Designing a nanobody against an FeS cluster biogenesis protein

A helical glutamine, able both to give and to accept hydrogen bonds, sits amid our site on an FeS cluster biogenesis domain-containing protein from Polycladomyces. Every structure and outcome here is a computer prediction, untested by experiment.

Target: MLELTRSAACQLHALLQEQGLNPQEVYLRFTHSGVACGGRFGFQVETSPQKKDQVIEREGLRFLVGETDRLLFREAHIDFSPSLLRGGFHIRTRGGFFGDTSSRQLFG

Starting nanobody: QVQLQESGGGLVQPGGSLRLSCAASGRTDDIITSSWFRQAPGKEREFVATALEYNDPTFYADSVQGRFTVSRDNAKNTVYLQMNSLKPEDTAVYYCAILIGISGGRGRNYWGQGTQVTVSS

Computed backbone of the complex, before any changes:
Amino acid sequence: MLELTRSAACQLHALLQEQGLNPQEVYLRFTHSGVACGGRFGFQVETSPQKKDQVIEREGLRFLVGETDRLLFREAHIDFSPSLLRGGFHIRTRGGFFGDTSSRQLFG
Amino acid sequence: QVQLQESGGGLVQPGGSLRLSCAASGRTDDIITSSWFRQAPGKEREFVATALEYNDPTFYADSVQGRFTVSRDNAKNTVYLQMNSLKPEDTAVYYCAILIGISGGRGRNYWGQGTQVTVSS
Repeated sequence: MLELTRSAACQLHALLQEQGLNPQEVYLRFTHSGVACGGRFGFQVETSPQKKDQVIEREGLRFLVGETDRLLFREAHIDFSPSLLRGGFHIRTRGGFFGDTSSRQLFG
Repeated sequence: QVQLQESGGGLVQPGGSLRLSCAASGRTDDIITSSWFRQAPGKEREFVATALEYNDPTFYADSVQGRFTVSRDNAKNTVYLQMNSLKPEDTAVYYCAILIGISGGRGRNYWGQGTQVTVSS
């Protein structure tokens, strides 16, 4: 199960608008880098799922989790904070992943 | 080319209402999303609301949820923002933006010049 706060959903739609991406024709694949507890997460923009992808729809957005990342992104909770000091997107998962990513780096 | 013209801004008392319009002209086939943003002096531009062309999902920033409503008139290529229960913190220049589809999940953004909304006694 994916939880997406209203703040995060609104900001994702704004970013898609600004980057000229149609939310009805793209998928956002969860990605990560770094180590657990302090890594970064993001989304790779794709036009179709692969055979073993988990497809998740929330708030008019479509997400992909690859087979090998399914445990890491279990029950993800994503929020957005506009603060200059700690602003950006934040994720926590039941798999123990915590990550922060700026809006500029999110679709990386 | 597409041009956007916002209108409907002005000075209003707290608790009042305004209706903003964003009229699109030019090549307006395949509008995918219509959005409103705002920018107060000295602050970064922030998202206000968006409407998808089909399926009619709308999304609103927390600060305006329940007070603002976005709607479309496709015959006039116009998107509206109905703003009710206005507060001084809603004071900003409001911009509309539309995404026109081109291909492969991509679109082209167009932005209006902005319309001023001032909420003050």

Numbering runs sequentially along each chain, without an antibody scheme. That glutamine is target Q17, in the helical stretch R6 to Q19; a loop follows from G20 to V26, and another carries E59 and G60. Mutations are always in the binder, and each design is built on and compared with the current lead, initially the starting nanobody.

1. Q: Y54 in CDR2 rests against target Q24, and G107 in CDR3 pairs its backbone with target G20. After Y54->A/G107->I, does the binder attach better? A: No, it is predicted to attach less well, and has no reliable placement. Alanine removes a ring, while isoleucine may crowd the backbone pairing; either could be responsible.

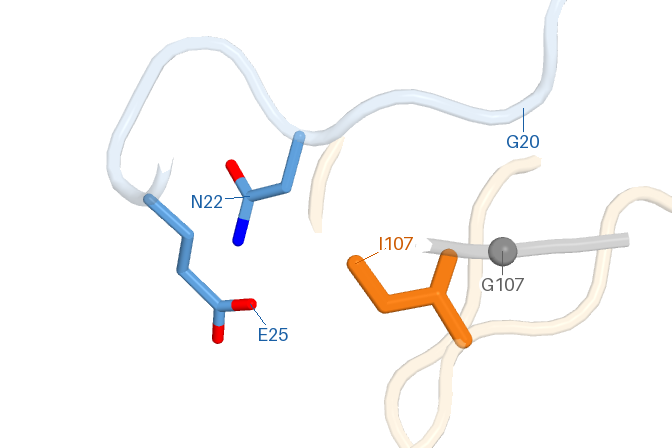
G107->I near target G20, N22 and E25, with the old side chain gray, the new one orange and target residues blue. The close-ups each come from a single predicted structure, whose polar contacts are dashed; some don't hold up in repeat predictions, and the text doesn't count them.

2. Q: I32 in CDR1 touches target N22, and A97 in CDR3 grazes target Q17. Is I32->Y/A97->Q a poorer binder? A: Yes, it is predicted to be poorer, with an uncertain position on the target. Both side chains grow, perhaps beyond the room available.

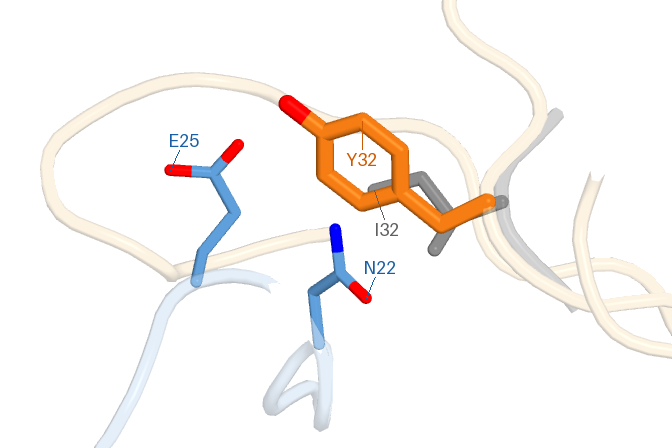
I32->Y near target N22 and E25.

3. Q: T33 in CDR1 brushes target Q17 and P23, F59 in CDR2 lies against target H13 and E59, and G107 bonds to target G20. True or false: T33->S/F59->L/G107->V binds about as well as the lead? A: False; predicted binding is worse, and no clear complex emerges. Leucine lacks a flat face for the histidine, and valine restricts a flexible backbone, but these possible costs cannot be separated.

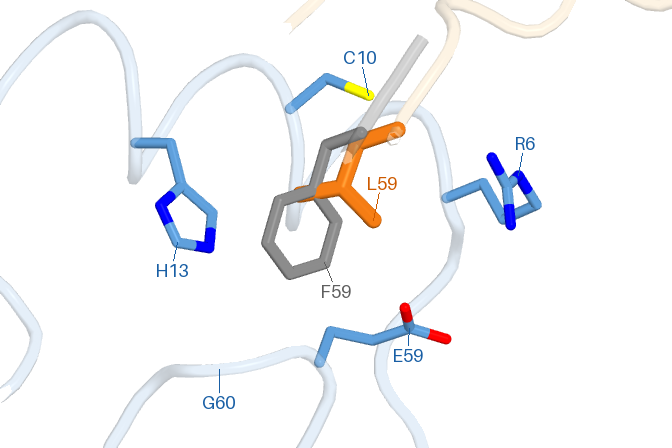
F59->L near target H13 and E59.

4. Q: In CDR2, Y54 touches target Q24, P57 has no lasting contact, and F59 meets target H13 and E59. Is complex formation favoured or disfavoured by Y54->W/P57->R/F59->Y? A: Strongly favoured in the prediction, so this becomes the current lead. W54 spans target P23, Q24 and G60, and R57 forms a salt bridge with target E59. Y59 adds contact with target A9 and C10 and hydrogen-bonds to target E59's side chain and backbone. Broader coverage and complementary charge probably help, though no single mutation can take the credit.

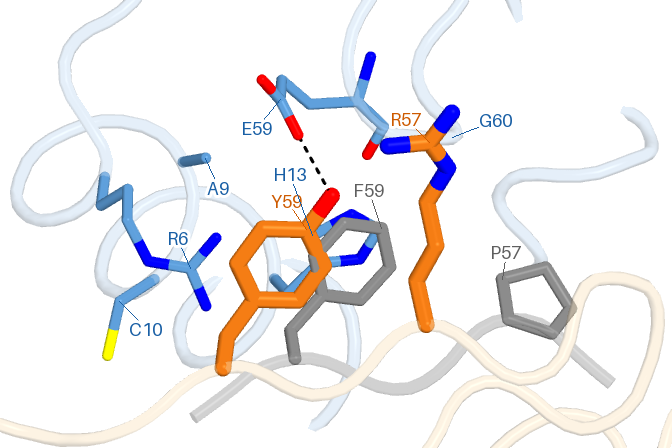
F59->Y and P57->R near target A9, C10, H13 and E59.

5. Q: I32 touches target N22 and P23, Y59 covers target A9, C10, H13 and E59, and I98 in CDR3 skims target Q17. Does I32->Q/Y59->E/I98->S improve attachment? A: No, predicted attachment is far weaker, with no dependable binding geometry. Three largely nonpolar side chains turn polar, and the new glutamate may repel target E59.

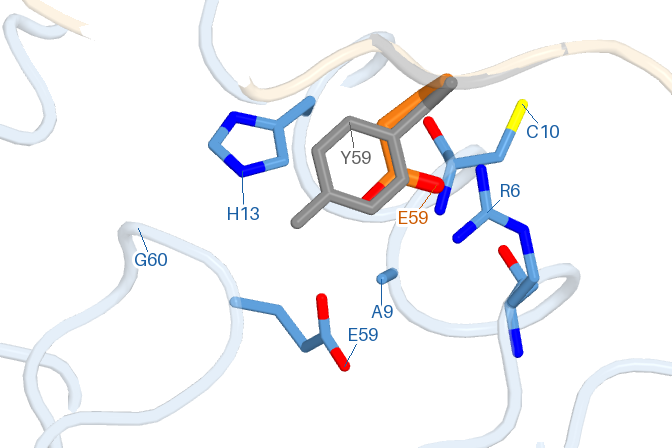
Y59->E, overlaid on the lead's pose, near target H13 and E59.

6. Q: L52 in CDR2 and Y59 both contact target H13, and Y59 also bonds to target E59. Is L52->R/Y59->V a poorer binder? A: Yes, far poorer by prediction, and its placement is unresolved. Valine probably cannot cover the helix as a ring does, and arginine may be hard to bury beside the histidine.

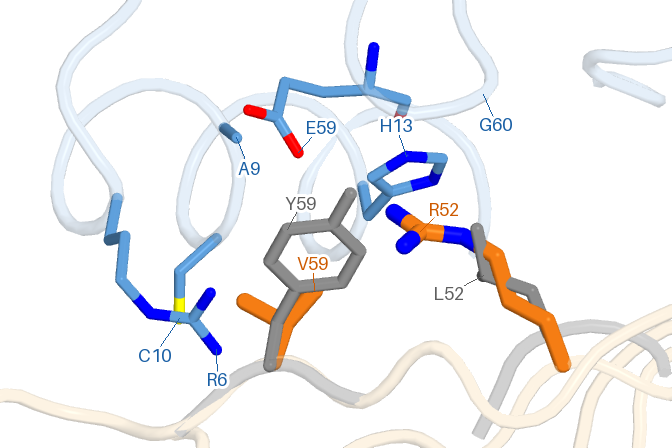
L52->R and Y59->V, overlaid on the lead's pose, near target C10, H13 and E59.

7. Q: S35 in CDR1 hydrogen-bonds to target Q17, while the backbone of G105 in CDR3 bonds to target N22 and E25. True or false: S35->R/G105->Y leaves binding about equal? A: False; computed binding is much worse, without a trustworthy arrangement. Arginine may overfill the space by the glutamine, and tyrosine may be too large beside the loop.

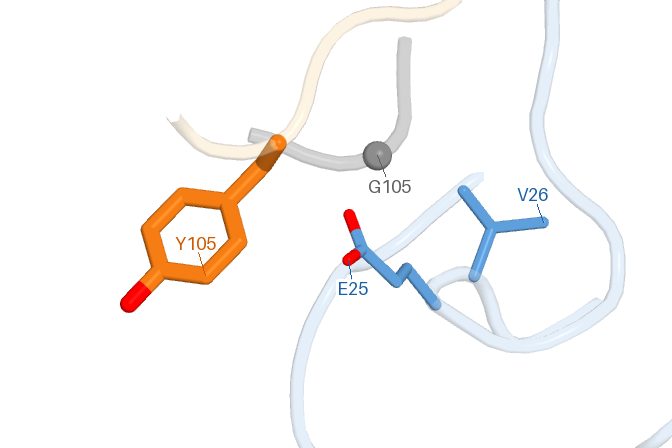
G105->Y, overlaid on the lead's pose, near target E25 and V26.

8. Q: W54 lies across target P23, Q24 and G60, and L99 in CDR3 touches target Q17 and G20. Does W54->K/L99->R favour or disfavour the complex? A: It is strongly disfavoured in the prediction, which finds no convincing fit. Two hydrophobic residues become flexible cations where neither had an acidic partner, probably a poor exchange.

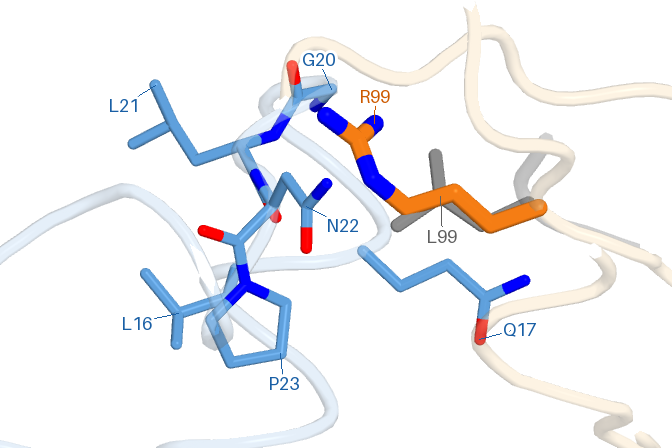
L99->R, overlaid on the lead's pose, near target Q17, G20 and L21.

9. Q: W54 covers target P23, Q24 and G60, and N109 in CDR3 hydrogen-bonds to target Q17's side chain and backbone. After W54->Y/N109->D, is attachment better? A: No, it is predicted to be far worse, and the binder's position is unclear. Aspartate cannot donate a hydrogen bond as asparagine's amide does, and the smaller ring may give up coverage.

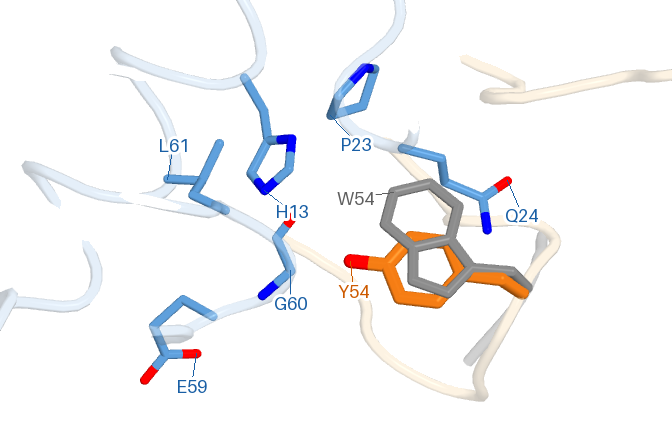
W54->Y, overlaid on the lead's pose, near target P23, Q24 and G60.

10. Q: The backbones of A97 and G107 bond to target Q17 and G20, respectively. Is A97->L/G107->Y a poorer binder? A: Yes, it is expected to be much poorer, with no credible docking. Added bulk may hold these backbones away from their partners. Isoleucine, valine and tyrosine at 107 have all accompanied losses, though never alone.

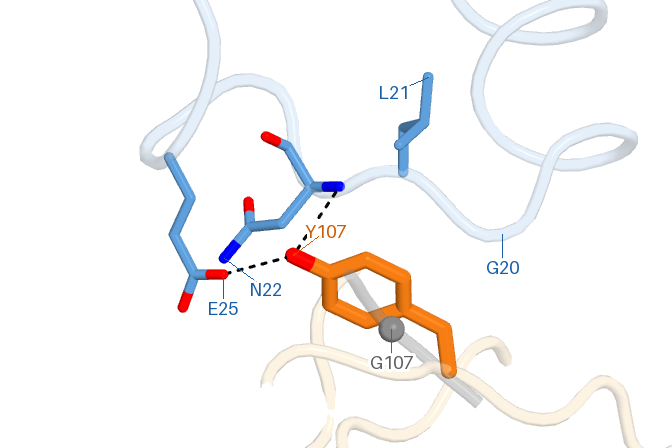
G107->Y near target G20, L21 and N22.

11. Q: L99 touches target Q17 and G20, and G105 bonds to target N22 and E25. True or false: L99->Y/G105->V binds about as well as the lead? A: False; modelled binding is worse. Y99 hydrogen-bonds to the target backbone at G20 and L21. V105 keeps the bond to target N22 and touches target L21, E25 and V26, but loses the E25 bond. Binder S35 releases target Q17, framework F37 and F47 lose helix contacts, and R57 nears the like-charged target R6. Gains on the loop may come at the helix's expense.

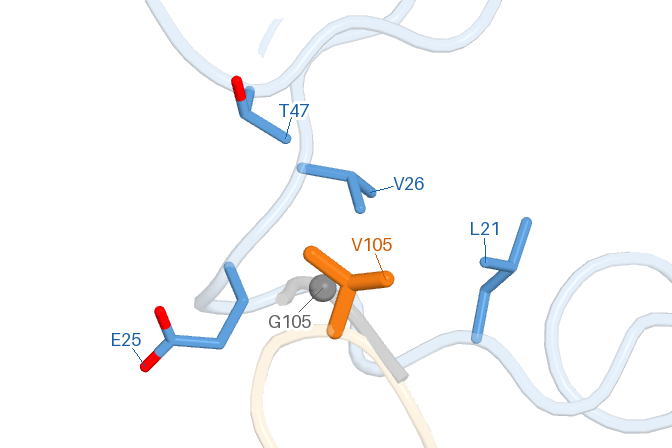
G105->V near target L21, E25, V26 and T47.

12. Q: I32 rests on target N22 and P23, and T33 now hydrogen-bonds to target Q17. Is the complex favoured or disfavoured by I32->S/T33->V? A: Disfavoured, the prediction says. S32 hydrogen-bonds to target N22 and Q24, while V33 touches target P23 but has no hydroxyl for the glutamine. W54 also leaves target G60. New bonds at the loop, where water can compete, may not repay these losses.

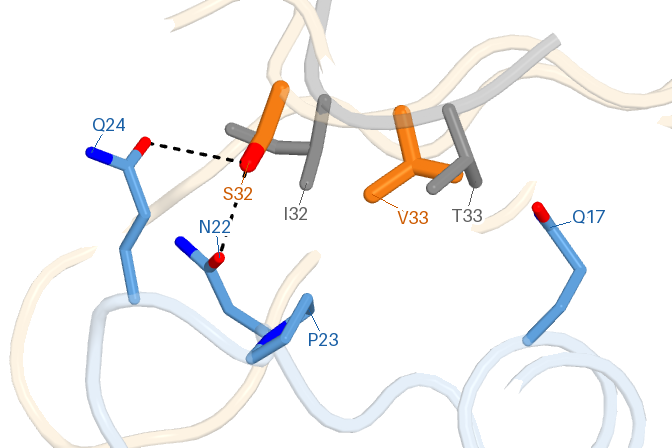
I32->S and T33->V near target Q17, N22, P23 and Q24.

13. Q: L99 meets target Q17 and G20, and S103 in CDR3 only grazes target E25. Does L99->F/S103->Y make the binder attach better? A: No, predicted attachment is about as before, and the lead stays. F99 additionally reaches target L21, while Y103 finds no consistent partner. Binder R106 loses target L21, so contacts seem to be traded with little net gain.

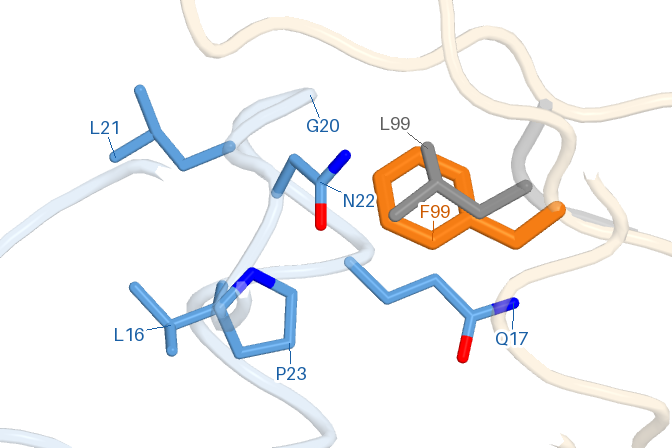
L99->F near target Q17, G20 and L21.

14. Q: The backbone of T58 in CDR2 bonds to target R6, and that of G105 to target N22 and E25. Is T58->V/G105->D a poorer binder? A: Yes, much poorer in the prediction, with no well-defined complex. Aspartate may be repelled by target E25. Valine could keep a backbone bond, so the contacts leave its role unexplained.

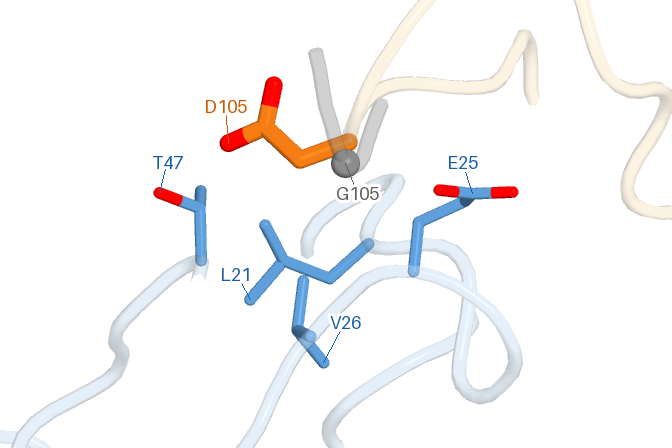
G105->D near target L21, E25 and V26.

15. Q: W54 spans target P23, Q24 and G60, and G105 bonds to target N22 and E25. True or false: W54->Y/G105->V leaves binding about equal? A: False; predicted binding is far worse, and no placement is reliable. V105 was compatible with a defined complex in design 11, whereas both reversions to Y54 lack one. That suggests the tryptophan matters, without isolating it.

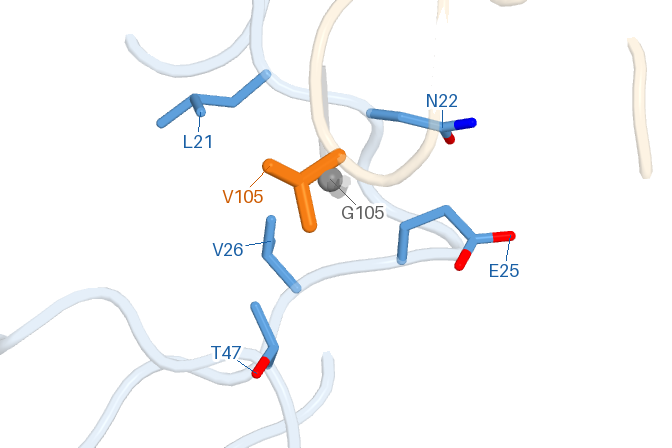
G105->V near target N22, E25 and V26.

16. Q: Y59 covers target A9, C10 and H13 and bonds to target E59, while G105 bonds to target N22 and E25. Is complex formation favoured or disfavoured by Y59->F/G105->P? A: Favoured, by prediction, and this becomes the current lead. F59 keeps the ring contacts without the hydrogen bonds, so the hydroxyl appears dispensable. P105 retains the backbone bond to target N22, gives up the one to target E25 and touches target T47. Proline may stiffen CDR3 in a useful shape, though the two mutations are not separated.

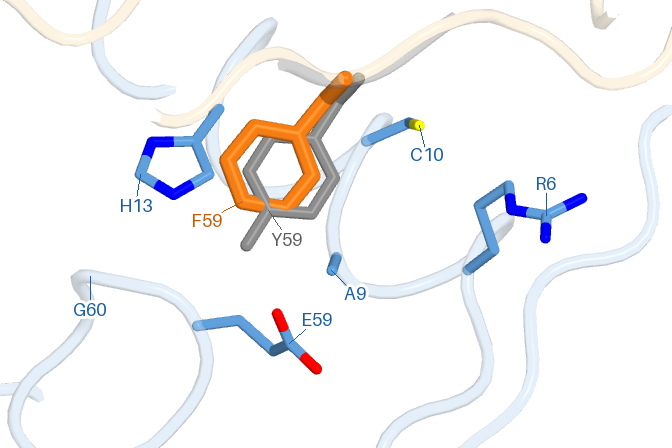
Y59->F near target A9, C10, H13 and E59.

Design 16 is the best overall, differing from the start by Y54->W/P57->R/G105->P. It is predicted to bind far better than the start, with moderate confidence in its interface.

Final nanobody: QVQLQESGGGLVQPGGSLRLSCAASGRTDDIITSSWFRQAPGKEREFVATALEWNDRTFYADSVQGRFTVSRDNAKNTVYLQMNSLKPEDTAVYYCAILIGISGPRGRNYWGQGTQVTVSS

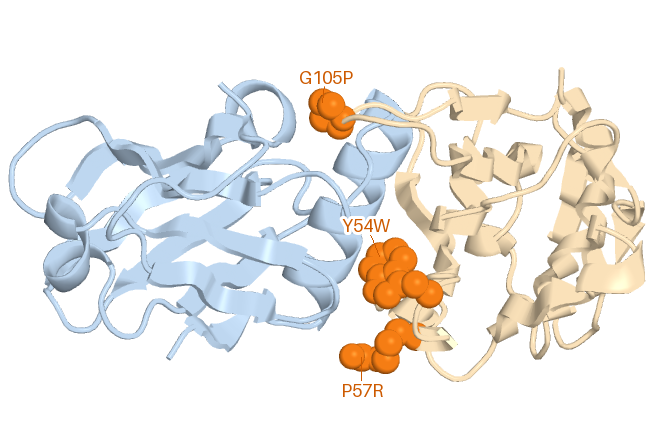
The whole final complex, with the target pale blue, the binder pale orange and side chains that differ from the start as orange spheres.

What does this target want? Since mutations always come in groups, preferences at single positions remain inferences. Around target Q17, the predictions favor compact hydrogen-bonding partners, binder T33, S35 and N109, with a small A97. Along the helix they favor nonpolar cover: an aromatic ring at 59 and L52 by target H13, with framework F37 and F47 by target A14. Binder R45 and R57 supply positive charge for target E18 and E59.

At the target's G20 to Q24 loop, they favor a broad tryptophan at 54, hydrophobic residues at 32 and 99, and backbone pairing through P105 and G107. They argue against bulk at 35, 97 and 107, acids near target E25 and E59, cations replacing hydrophobic contacts, and extra loop contacts that cost the hold on target Q17.